Q: The target is a VRR-NUC domain-containing protein from the Patescibacteria group: MAKRGKIGQARHDGKVQQRLNHYKDQGFSVKADLPDRAKPRKIGGRIPDIVAKKGKQLIVEEIETASTKNSDKDQQTRLREGTKKLGGTFKIIIAK

The starting binder is a nanobody: EVQLVESGGGLVQPGGSLTLSCAASGSSLSRYDMAWYRQAPGKKRELVAEIDTNGEKDYMDSVKGRFTISRDNAKNSVYLQMNSLRAEDTAVYYCAATRYYRGGGRSTHWGQGTLVTVSS

A: Every structure and binding effect discussed here is predicted, not measured.

Q: With each chain numbered sequentially, the first trial puts tyrosine in place of the binder's Asp58, a CDR2 residue resting against target Lys31. Does that reduce the binder's hold?

A: No, the predicted hold becomes firmer. Tyr58 lies against target Ala38, and the binder's framework Tyr37 gains a hydrogen bond to the backbone of target Asp36. The ring probably covers this target loop better than a short acid does. Tyr58 joins the parent sequence, on which later edits build.

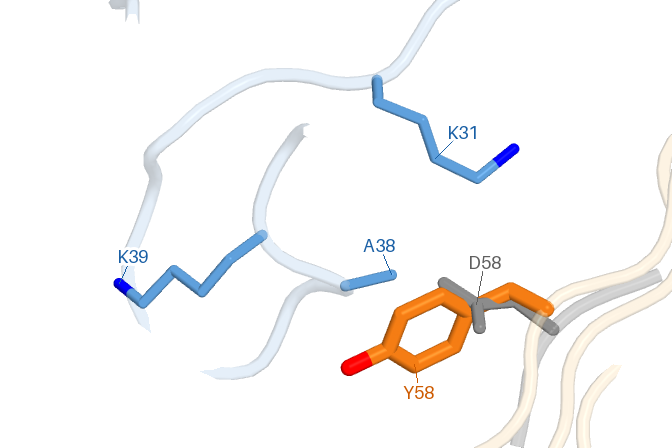
Tyrosine (orange) in place of Asp58 (gray), with target Lys31, Ala38 and Lys39 in blue. Here and below, any dashes link polar atoms that lie close in one sampled model; the text counts only contacts that most of the models share.

Q: In CDR1, Asp33 forms a salt bridge with target Lys24. Does tyrosine in its place make the binder stick better?

A: No, predicted binding is far worse, and no reliable complex emerges. Tyrosine presumably forfeits the charge pairing with this helix lysine.

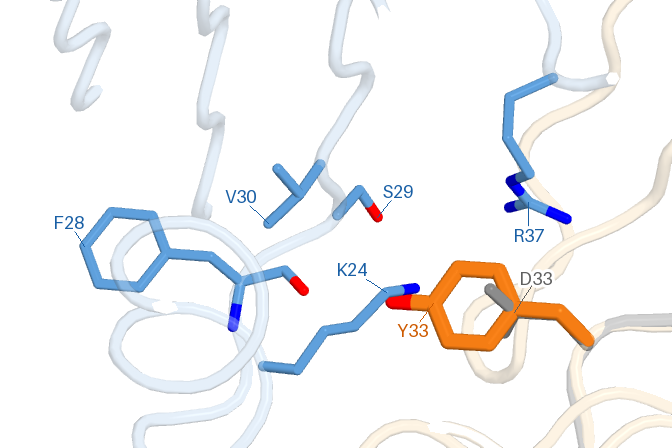
Tyrosine in place of Asp33, overlaid on the parent pose near target Lys24, Phe28 and Arg37.

Q: Tyr100 in CDR3 nestles against target Leu20, Asn21 and Lys24 and hydrogen-bonds to Arg37. Does arginine in its place impair binding?

A: Yes, predicted binding is severely impaired, leaving the binder's placement uncertain. The edit removes an aromatic ring and adds a positive charge that target Lys24 and Arg37 may repel.

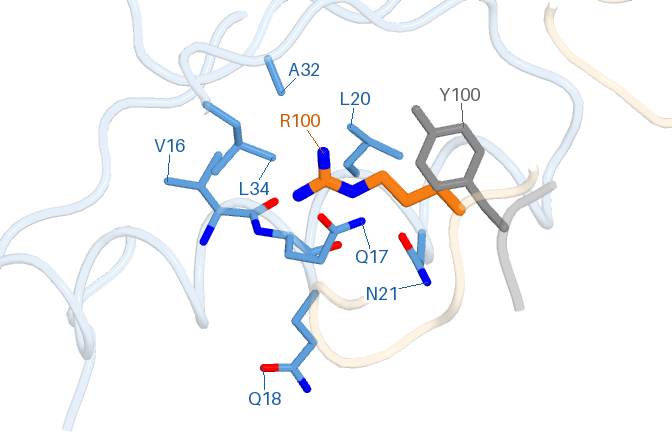
Arginine in place of Tyr100, overlaid on the parent pose near target Gln17, Leu20 and Asn21.

Q: Its neighbour Tyr101 hydrogen-bonds through its backbone to target Asn21. Does glutamine in place of Tyr101 loosen the hold?

A: Yes, the modelled hold is reduced. Gln101 only grazes target Asn21. The tyrosine side chain may help shape CDR3 so that its backbone can make the bond.

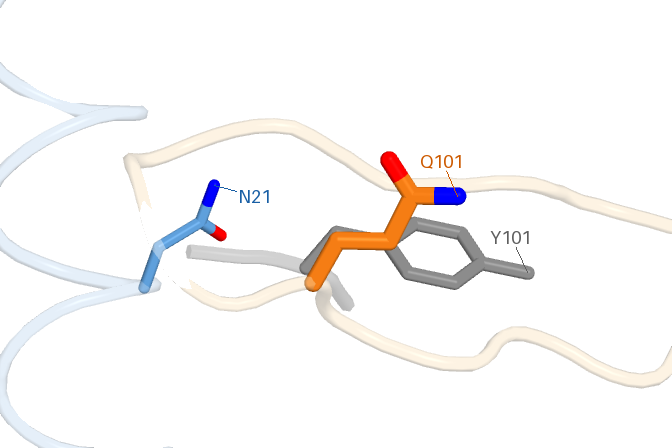
Glutamine in place of Tyr101, beside target Asn21.

Q: Does the binder stick better with tryptophan in place of Tyr100, whose ring meets the target helix and whose hydroxyl lies toward target Arg37?

A: No, predicted binding stays roughly where it was, so the parent sequence keeps tyrosine. Trp100 contacts target Gln17, Leu20, Asn21, Lys24 and Arg37. The hydrogen bond to Arg37 disappears, as does one from binder Arg106 to target Gln17. Broader packing may offset those losses.

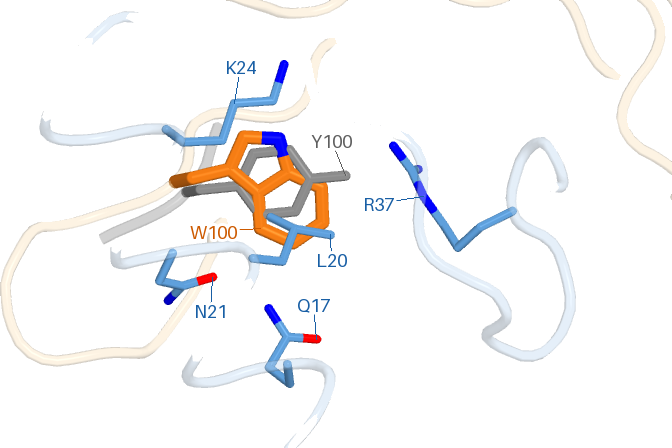
Tryptophan in place of Tyr100, among target Gln17, Leu20, Asn21, Lys24 and Arg37.

Q: Does serine in place of Tyr100, facing that same helix and target Arg37, impair binding?

A: Yes, computed binding falls sharply, with no dependable pose. Serine keeps a hydroxyl but is probably too small to replace the ring's packing or reach the arginine.

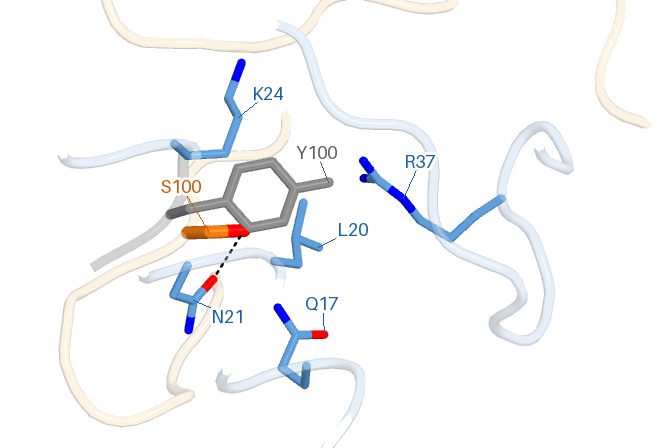
Serine in place of Tyr100, with target Leu20, Asn21, Lys24 and Arg37.

Q: Asn54 in CDR2 hydrogen-bonds to target Ser29 and the backbone of Gly27. Does aspartate in its place weaken the hold?

A: Yes, the predicted hold is much weaker, and no convincing bound arrangement appears. Aspartate has a similar shape but lacks the amide hydrogens, so it likely cannot donate a bond to the target's backbone carbonyl.

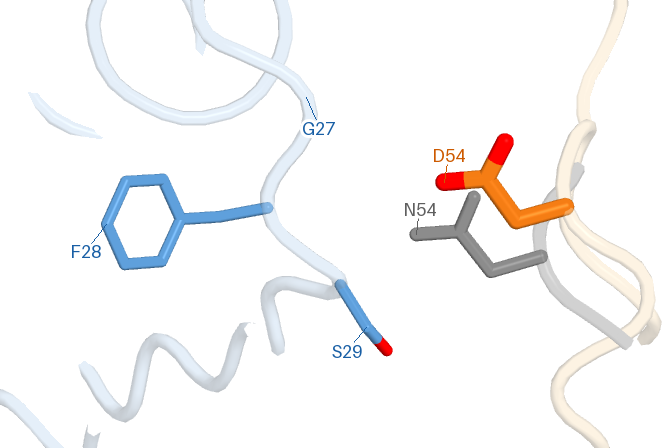
Aspartate in place of Asn54, beside target Gly27, Phe28 and Ser29.

Q: Asp52, also in CDR2, hydrogen-bonds to target Ser29. Does lysine in its place improve binding?

A: No, it makes predicted binding far worse, with no trustworthy pose. A long, positive side chain probably loses the bond to this strand and fits poorly near target Lys24 and Lys31.

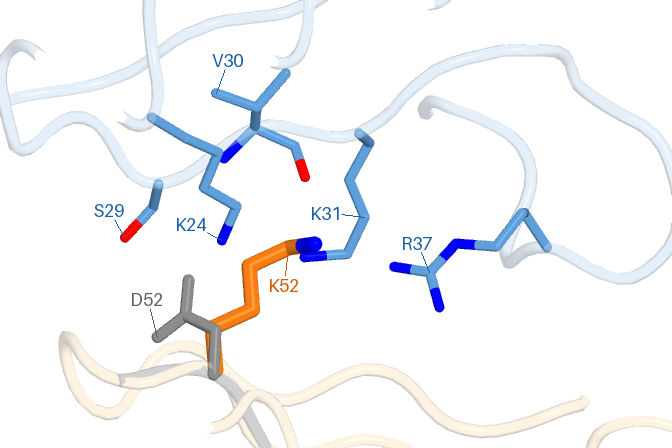
Lysine in place of Asp52, overlaid on the parent pose near target Lys24, Ser29 and Lys31.

Q: Gly104 in CDR3 makes a backbone hydrogen bond to target Asn21. Does serine in its place impair binding?

A: No, it improves predicted binding. Ser104 sits against target Gln17 and Gln18, while binder Gly103 takes up a backbone bond to Asn21. The small side chain seems to extend contact along the helix. The parent sequence now carries Ser104 alongside Tyr58.

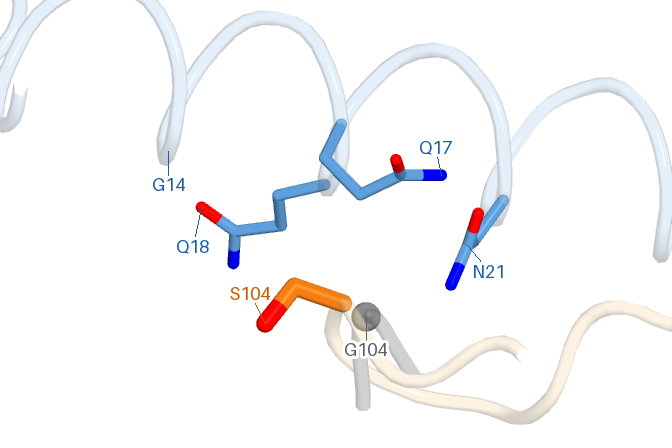
Serine in place of Gly104, with target Gly14, Gln17, Gln18 and Asn21.

Q: Does glycine in place of the binder's Asp33, the partner of target Lys24, reduce the hold?

A: Yes, the computed hold drops greatly, and the docking becomes unreliable. Since both tiny glycine and bulky tyrosine fare badly, the missing salt bridge is a likelier cause than size.

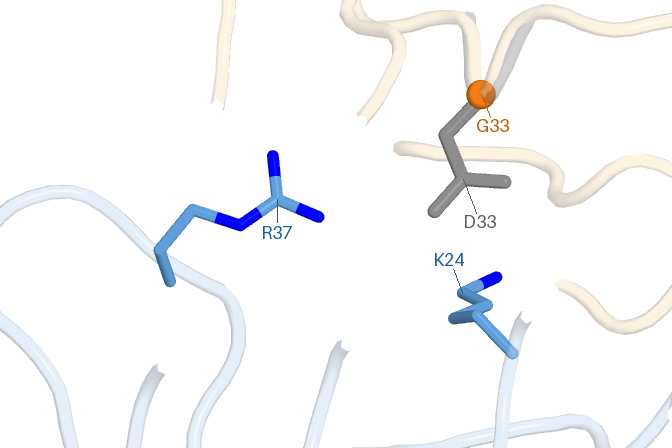
Glycine in place of Asp33, overlaid on the parent pose near target Lys24 and Arg37.

Q: Binder Asn54 links target Gly27 and Ser29. Does glutamine in its place make the binder stick better?

A: No, modelled binding is worse. Gln54 touches target Ser29 but makes neither hydrogen bond. Its extra carbon probably displaces the amide, which suggests that length matters here as well as chemistry.

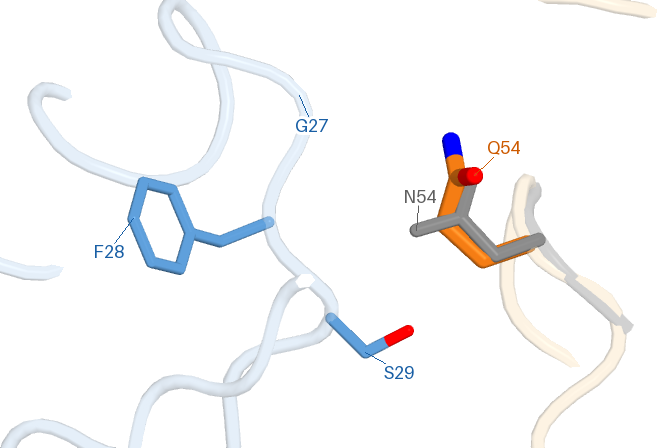
Glutamine in place of Asn54, beside target Gly27, Phe28 and Ser29.

Q: With Ser104 present, binder Tyr100 still meets target Leu20, Asn21, Lys24 and Arg37. Does serine in place of Tyr100 impair binding in this setting?

A: Yes, predicted binding again suffers heavily, without a credible complex. Ser104 apparently cannot make up for the missing ring.

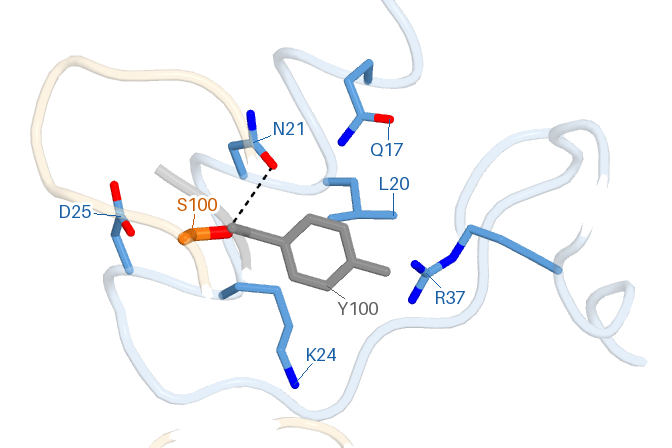
Serine in place of Tyr100, with target Leu20, Asn21, Lys24, Asp25 and Arg37.

Q: The backbone of Gly105 in CDR3 hydrogen-bonds to target Asn21. Does serine in its place loosen the hold?

A: No, the expected hold is about the same, and Gly105 stays. The backbone bond survives, although target Arg37 loses its salt bridge with binder Glu50 and its hydrogen bond with binder Tyr100. The contacts do not explain why this costs so little.

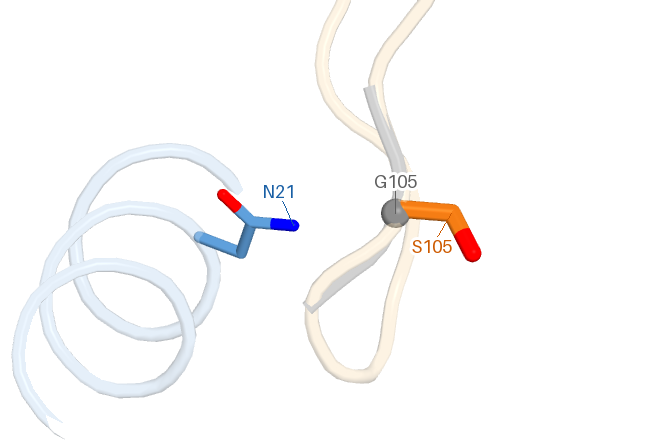
Serine in place of Gly105, beside target Asn21.

Q: Arg106 in CDR3 hydrogen-bonds to target Gln17 but lies near the like-charged target Arg37. Does isoleucine in its place help the binder stick?

A: No, predicted binding hardly moves, so Arg106 remains. Ile106 only brushes those two residues. Losing the bond and relieving the repulsion may cancel out.

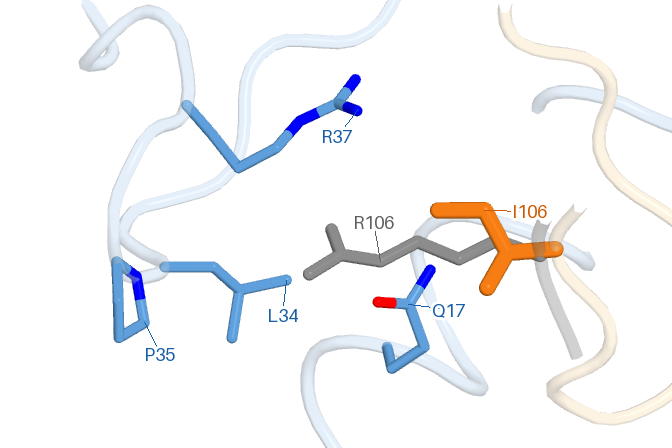
Isoleucine in place of Arg106, with target Gln17, Leu34, Pro35 and Arg37.

Q: Does leucine in place of binder Gly105, with its backbone bond to target Asn21, impair binding?

A: No, modelled binding is left essentially intact, and the parent sequence is unchanged. As with serine, the bond persists, suggesting that this position works mainly through its backbone.

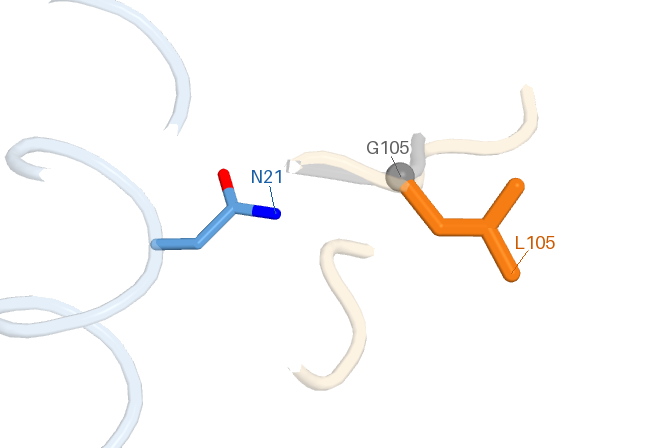
Leucine in place of Gly105, beside target Asn21.

Q: Tyr58 in CDR2 rests on target Ala38. Does tryptophan in its place reduce the hold?

A: No, the predicted hold becomes firmer, and the edit is kept. Trp58 lies against both Lys31 and Ala38 of the target. Its larger ring system probably spans strand and loop, where aspartate and tyrosine each favored one.

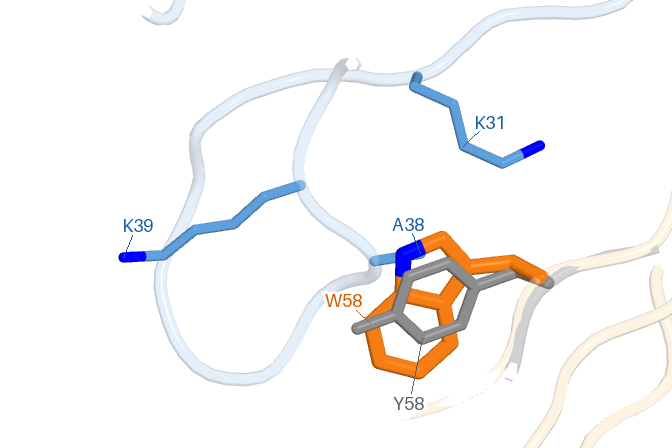
Tryptophan in place of Tyr58, with target Lys31, Ala38 and Lys39.

Q: Which variant ranks highest overall?

A: The one with tryptophan in place of Asp58 and serine in place of Gly104. It is predicted to bind far better than the start, with a confidently modelled interface.

Its sequence is: EVQLVESGGGLVQPGGSLTLSCAASGSSLSRYDMAWYRQAPGKKRELVAEIDTNGEKWYMDSVKGRFTISRDNAKNSVYLQMNSLRAEDTAVYYCAATRYYRGSGRSTHWGQGTLVTVSS

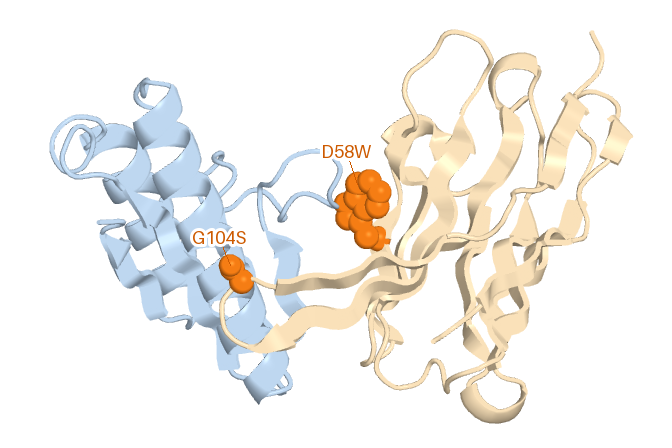
The whole final complex, with the target pale blue, the binder pale orange and side chains that differ from the start as orange spheres.

Q: What does this target want from a binder?

A: The predictions favor acidic and aromatic side chains against this largely positive site. Binder Asp33 pairs with target Lys24, Asp52 bonds to target Ser29, and the short amide of Asn54 links target Gly27 and Ser29. Binder Glu50 and Glu56 also form salt bridges, with target Lys31 and Lys53 respectively, though no trial tests them.

Large rings are favored at two binder positions: tryptophan at 58, across target Lys31 and Ala38, and tyrosine or tryptophan at 100, against the helix. CDR3 does best with its backbone gathered around target Asn21, tyrosine at 101 and serine at 104, while 105 and 106 tolerate the edits tried.

The predictions argue against removing the binder's acid at 33, placing positive charge at 52 or 100, giving up the ring at 100 or 101, and either charging or lengthening Asn54.